The target is Major exported protein, from bacteria.

Target sequence: MPVYVKYGKIVGNVTETNHKDWVEVSSFQWGVGRGIGSPVGKSANREASAPSVSEIVVSKEMDKSSFAWLQEALTGKGVECTIHFCSTDGKNLRMYAEYKLTNCMVSGYSLSSGGDRPTESLSINFTKIEYAFKEYGQDNSVTDSPRVSYDLATAAAA

Starting binder sequence: DEEYFPFKAALQDPENLAAFKRFLRLFMRVFGDEEDREDIEELENMDKDELLRVFRRLQREWLRRN

Folding the sequences together gives this model.
């Protein structure tokens, strides 16, 4: 089940028809959390901190796009990033989740080599994240989920 | 090369420079030809302009071959 990334003008090596020149990644991490405190002896009133939205972390094998990723980590300015989660239904590759990130900067780049092909880990900072899922019917009909978004510049969920 | 000066400025940070050299060494070791592998030790003596030229050369050669 491939995961594809389009990051600004970075050219990858994906050849899949709908994702030509995208970058394939092997892992994806993202989350949101907040602190919830329960005052001692008071069960009816809980306190919650503002949400903490993590950067997105992806991993990939080192390839020709790695030059552009390192350059983005050192000199890059805000760009758009799109991430597609794809799955096959036996014959067709279909996108079932889409993440769109606004005003992205590569905040971390690290290399690892351990006897296999070198891998790299990329941390992506953004000011807004939006995501949605698609469901496919047996007749190839498509149903989109409601979009969920967080805008960190305004500290608001939308 | 339109990004030359921002790139060179980023390498003034010693941690960035070390990471940049690590990238070049690893790429040259795994994907480079025999001449590239023999030149890995020379990276330690290169200035930033030389390192950026190596980076751009490797990038261009890889794009042509792949």
């Amino acid at each position: 089940m491939p995961v594809y990334v389009k990051y600004g003008k970075i050219v990858g090596n994906v050849t899949e028809t709908n994702h030509k020149d995208w970058v394939e990644v092997s892992s994806f991490q993202w989350g949101v959390g907040r602190g919830i405190g329960s005052p001692v002896g008071k069960s009816a009133n809980r306190e919650a901190s503002a949400p903490s939205v993590s950067e997105i972390v992806v991993s990939k094998e080192m390839d020709k796009s790695s030059f552009a990723w390192l350059q983005e980590a050192l000199t890059g300015k805000g760009v758009e990033c799109t991430i597609h989660f794809c799955s096959t239904d036996g014959k067709n590759l279909r996108m079932y989740a889409e993440y769109k990130l606004t005003n992205c900067m590569v905040s971390g780049y690290s290399l690892s080599s351990g006897g296999d092909r070198p891998t790299e880990s990329l941390s992506i900072n953004f000011t807004k994240i939006e995501y949605a899922f698609k469901e496919y019917g047996q007749d190839n009909s498509v149903t989109d989920s409601p979009r969920v978004s967080y805008d960190l510049a305004t500290a608001a969920a939308a | 090369d339109e990004e030359y000066f921002p790139f060179k400025a980023a390498l003034q940070d010693p941690e960035n420079l070390a990471a940049f050299k690590r990238f070049l060494r690893l790429f040259m070791r795994v994907f480079g030809d025999e001449e590239d592998r023999e030149d890995i030790e020379e990276l330690e003596n290169m200035d930033k302009d030389e390192l950026l030229r190596v980076f751009r050369r490797l990038q261009r050669e890889w794009l042509r071959r792949n």

All structures and binding changes here are computed from predicted interfaces, not measured.

Problem: Step 1 makes R56→N and W62→Y in helix 4 of the parent, the best binder so far. R56 hydrogen-bonds to target Q71, and W62 rests against target K64. What happens?

Solution: The pair is predicted to impair binding greatly. Neither new residue keeps a steady contact, and binder L26 loses target P118. Shorter reach may contribute, but neither change is tested alone.

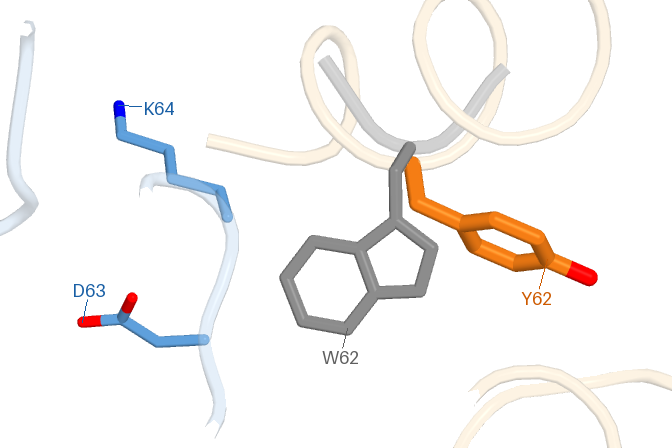
W62→Y beside target D63 and K64, with the old side chain gray, the new one orange and target residues blue. In every panel, a dashed line is a polar contact in that particular model; the text counts only contacts that most of the models share.

Problem: Step 2 tries F7→T, F23→S and L58→V. In helix 1, F7 touches target Q71, L74 and T75. In helix 2, F23 sits among target M62, S66, F67, L70, Y109 and L111, while L58 in helix 4 meets target F67. How does the variant fare?

Solution: It is computed to be very unfavorable and cannot be placed reliably. Serine at 23 probably leaves a largely hydrophobic pocket empty.

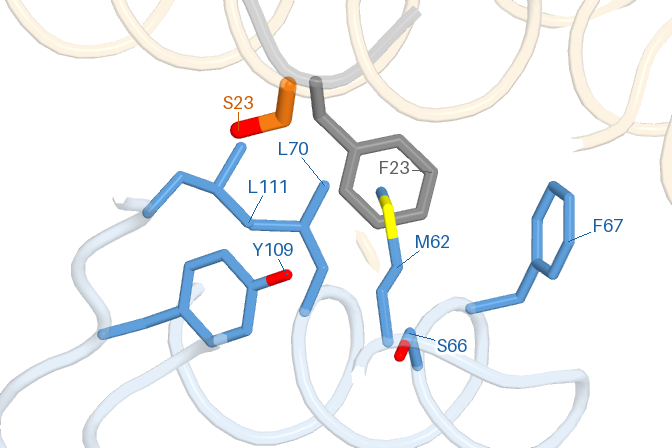
F23→S, overlaid on the parent's pose, with target M62, F67, L70 and L111.

Problem: Step 3 combines F27→I, F31→Q and F55→T. All three rings lie against target M62 or F67, and F31 also reaches target R117. What follows?

Solution: Predicted binding diminishes sharply, and the pose becomes uncertain. Removing these rings together likely strips too much nonpolar cover from that patch.

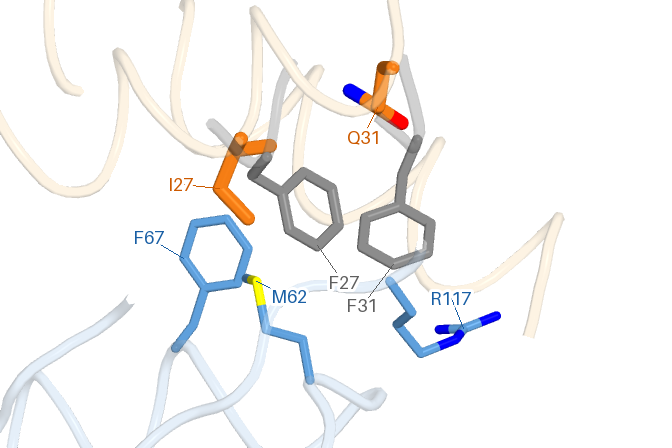
F27→I and F31→Q near target M62, F67 and R117.

Problem: Step 4 makes F7→Y, F23→W and L63→I. F7 lies along target Q71, L74 and T75, F23 fills its pocket, and L63 in helix 4 grazes target K64. What is the effect?

Solution: The set is predicted to impair binding severely, leaving no dependable pose. Tryptophan may be too bulky for the pocket.

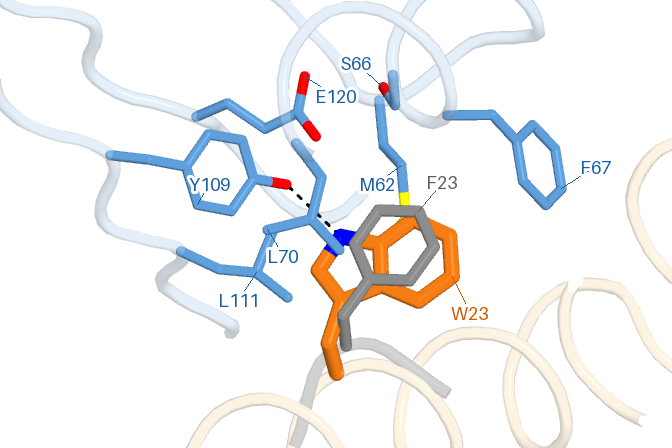
F23→W among target M62, F67, L70 and Y109.

Problem: Step 5 pairs F23→S, in the pocket, with F55→E, replacing a helix 4 ring that touches target F67. How does binding respond?

Solution: The computed result is strongly unfavorable, with no trustworthy placement. A hydroxyl and a carboxylate are probably poor partners for this oily surface.

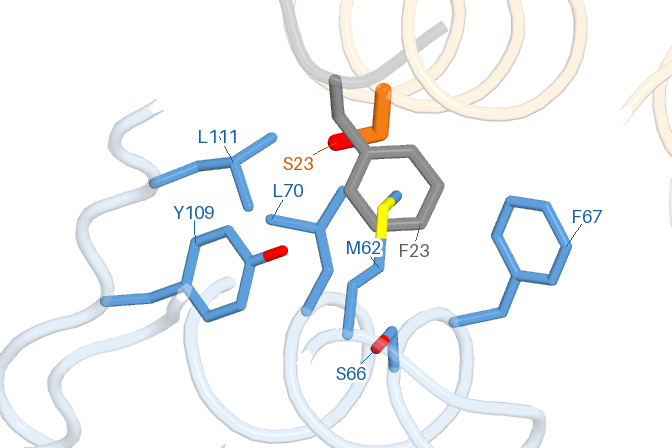
F23→S with target M62, F67, L70 and L111.

Problem: Step 6 introduces A19→L, V30→W and L63→F. In helix 2, A19 has no steady contact and V30 touches target P118. L63 skims target K64. What results?

Solution: The trio is predicted to improve binding, and this variant becomes the parent. L19 reaches target L70 and Y109, W30 spreads over the target loop from G115 to P118, and F63 meets target V11 and K64. Binder R22 also settles against target L111 and hydrogen-bonds to its backbone. Burying more surface at the rim likely helps, though no single change can be credited.

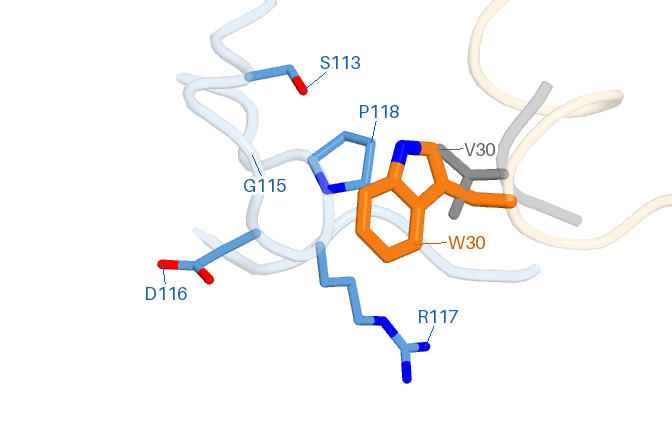
V30→W beside target G115, D116, R117 and P118.

Problem: Step 7 tests F27→Y and F31→L. Both old rings touch target M62, with F27 also on target F67 and F31 on target R117. What happens?

Solution: These changes are predicted to diminish binding. Both positions keep their partners, though binder L26 loses target M62. The contacts explain little, but a hydroxyl may sit poorly on this nonpolar patch.

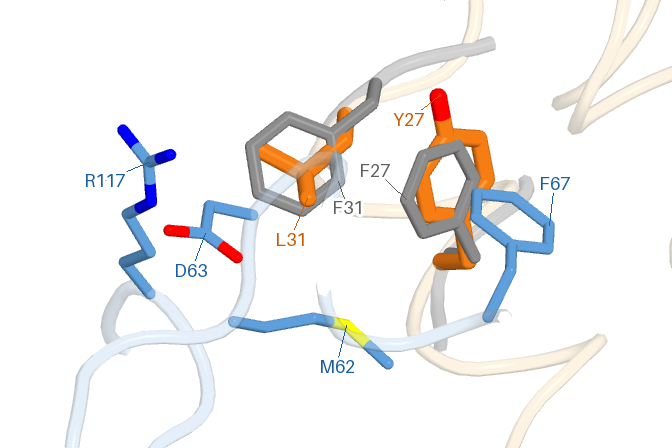
F27→Y and F31→L with target M62, F67 and R117.

Problem: Step 8 makes F7→W, against target Q71, L74 and T75, and N16→D, where helix 2 meets target L74. What is the outcome?

Solution: The pair is computed to be unfavorable. Both residues retain their contacts, while binder E3 loses target Q71. Extra bulk at 7 or a charge beside leucine could be responsible.

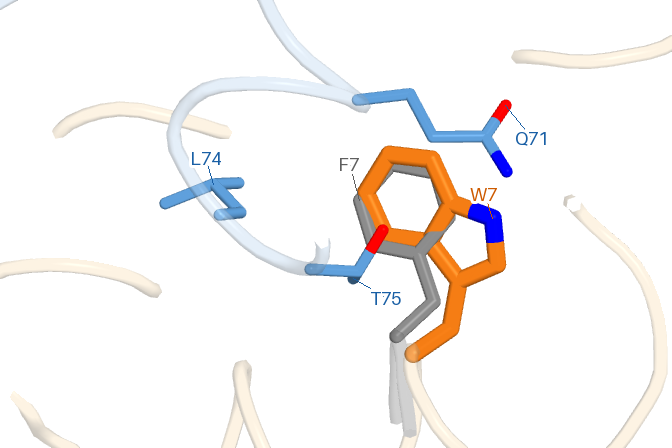
F7→W along target Q71, L74 and T75.

Problem: Step 9 combines P6→N, F23→Y and F27→Y. P6 in helix 1 touches target T75, F23 occupies the pocket, and F27 covers target M62 and F67. How do they fare?

Solution: Together they are predicted to impair binding greatly. N6 and Y27 keep their partners. Y23 hydrogen-bonds to the backbone of target F67 but loses target Y109, and binder E3 leaves target Q71. The new bond probably cannot repay the cost of burying hydroxyls.

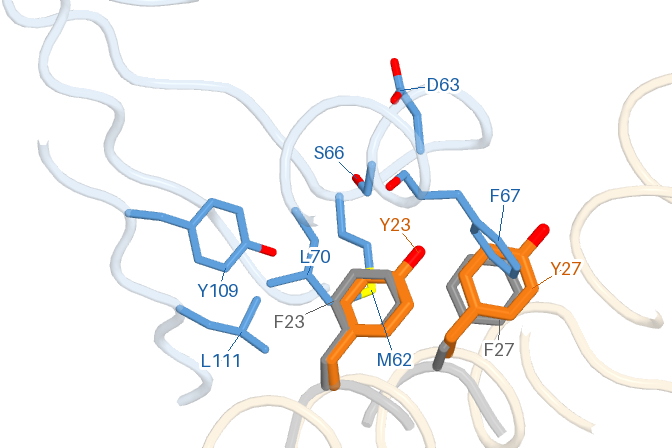
F23→Y and F27→Y among target M62, F67, L70 and Y109.

Problem: Step 10 tries L19→Q, R22→Q and L58→A. L19 touches target L70 and Y109, R22 in helix 2 hydrogen-bonds to the target L111 backbone, and L58 meets target F67. What follows?

Solution: Predicted binding diminishes steeply, and the binder's position is unresolved. Losing two leucines and the arginine's reach plausibly loosens both helices' hold.

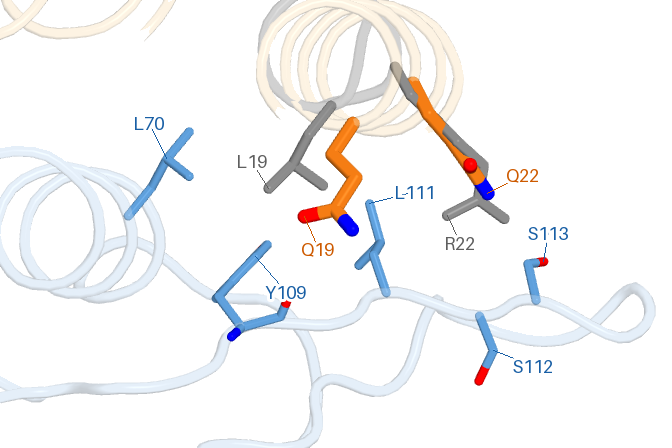
L19→Q and R22→Q near target L70, Y109 and L111.

Problem: Step 11 makes N16→G, F20→E and F55→I. The old residues touch target L74, L70 and F67, respectively, with F20 in helix 2. What is the effect?

Solution: The combination is computed to be highly unfavorable and yields no reliable pose. Glutamate likely clashes chemically with its leucine neighbor, and glycine may destabilize the helix.

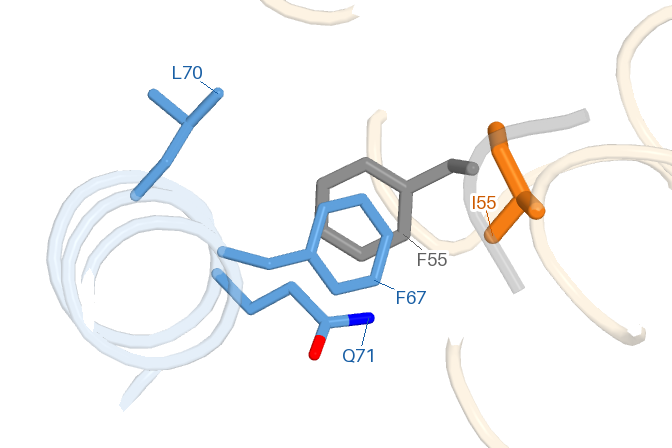
F55→I beside target F67, L70 and Q71.

Problem: Step 12 pairs F23→A, in the pocket, with R56→L, at the hydrogen bond to target Q71. How does binding respond?

Solution: The pair is predicted to impair binding heavily. A23 only brushes target L70 and L111, and L56 has no lasting contact. Binder F20 gains target L74 and F27 gains target S66 and L70, but R22 loses target L111 and W30 loses target G115. The interface seems to shift around an underfilled pocket.

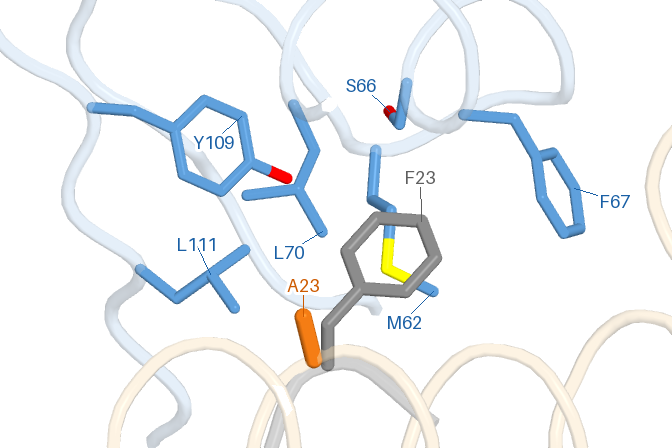
F23→A among target M62, F67, L70 and L111.

Problem: Step 13 makes L19→G, against target L70 and Y109, and F55→L, against target F67. What results?

Solution: The computed effect is very unfavorable. G19 makes no steady contact, while L55 still touches target F67. Binder P6 gains target Q71, and F7 trades target T75 for F67 and L70. Binder E3 and N16 lose target Q71 and L74. Helix 1 may be sliding toward vacated space.

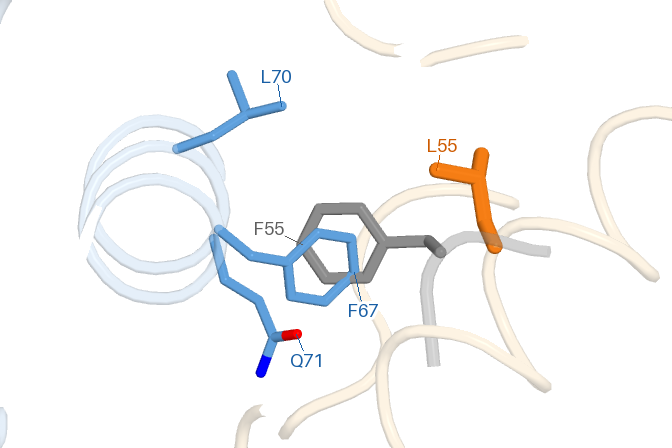
F55→L with target F67, L70 and Q71.

Problem: Step 14 tries L11→F, where helix 1 grazes target L74, with F55→L, next to target F67. What happens?

Solution: The changes are predicted to diminish binding greatly, and the pose is unreliable. F55 may need its ring, or F11 may crowd the binder's own fold.

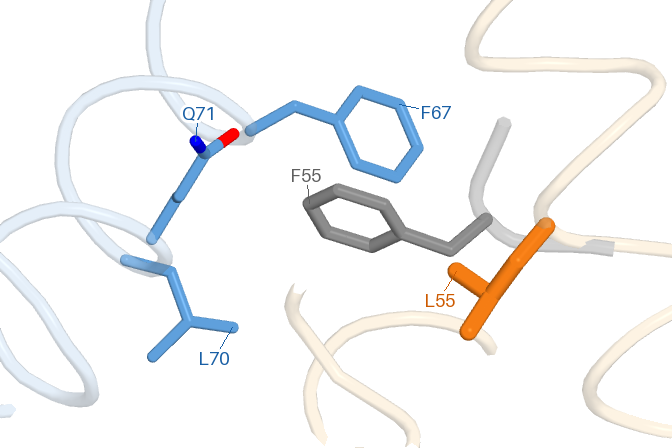
F55→L near target F67, L70 and Q71.

Problem: Step 15 makes F20→M, touching target L70, and W62→A, touching target K64. What is the outcome?

Solution: The pair is predicted to boost binding and is carried into the parent. M20 and A62 keep the same partners, so the contacts do not explain the gain. Flexible methionine may fit more easily, and position 62 apparently needs no large ring.

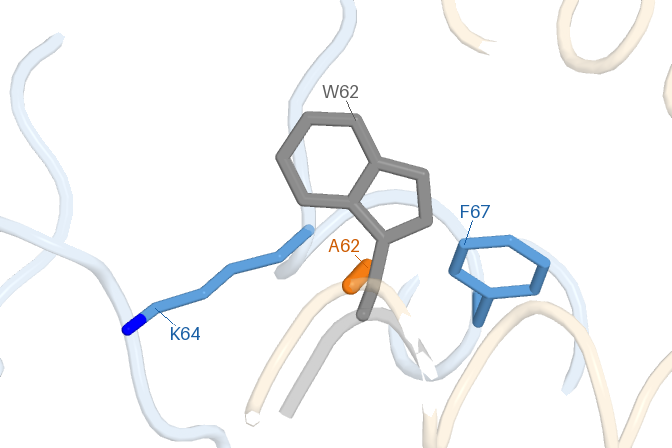
W62→A beside target K64 and F67.

Problem: Step 16 combines P6→E, F7→S and F27→A. P6 touches target T75, F7 target Q71, L74 and T75, and F27 target M62 and F67. What follows?

Solution: Predicted binding is essentially unchanged, so the parent stays. E6 keeps target T75 and forms a salt bridge with target K77, S7 hydrogen-bonds to target Q71, and A27 retains only target F67. Binder F31 exchanges target R117 for D63 and F67, W30 loses target G115, and R56 loses its hydrogen bond. New polar pairings and the shift of F31 may offset the missing rings.

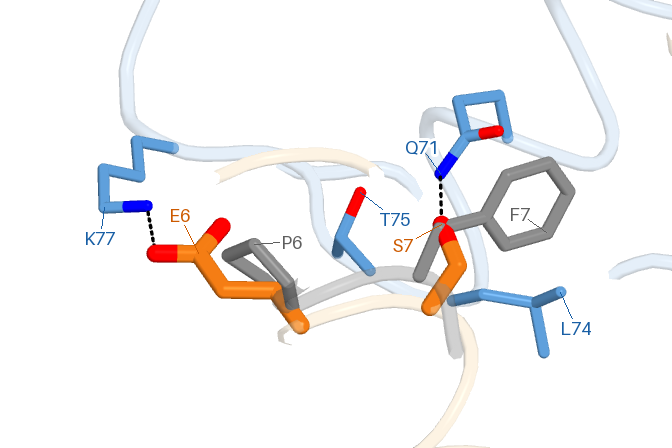
F7→S and P6→E with target Q71, L74, T75 and K77.

The best design comes from step 15 and carries A19→L, F20→M, V30→W, W62→A and L63→F. Its modelled interface is confident, and its predicted binding is far better than the start's.

Final binder sequence: DEEYFPFKAALQDPENLALMKRFLRLFMRWFGDEEDREDIEELENMDKDELLRVFRRLQREAFRRN

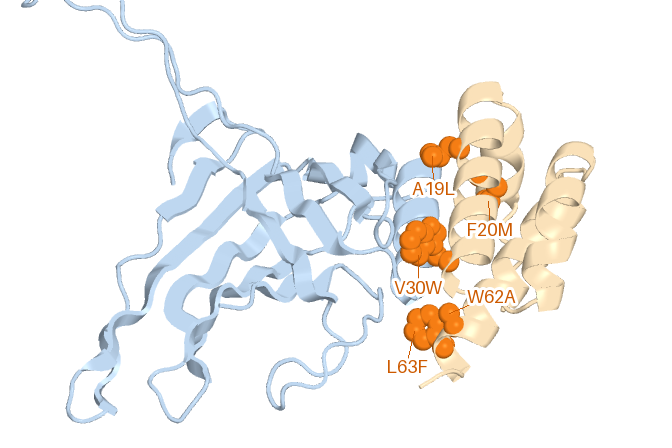
The final complex, target pale blue and binder pale orange, with side chains that differ from the start as orange spheres.

The predictions favor a hydrophobic center over target M62, F67, L70, Y109 and L111. Binder F23 fills the pocket and F55 lies against target F67. Every variant replacing either fares far worse, although always alongside other changes. Binder F27, F31 and L58 add nonpolar cover.

At the rim, the predictions favor binder L19 on target L70 and Y109, W30 on the target loop ending at P118, and F63 near target V11 and K64, tested as a group. Binder R22 and R56 supply hydrogen bonds to the target L111 backbone and Q71, though the latter can be lost at no net cost. Methionine at binder position 20 works well with alanine at 62, and the rings at 7 and 27 can give way to small residues, at least alongside E6.

The predictions argue against shrinking or enlarging binder F23, adding hydroxyls at 23 or 27, putting glycine in helix 2, and placing acidic side chains against target F67 or L70.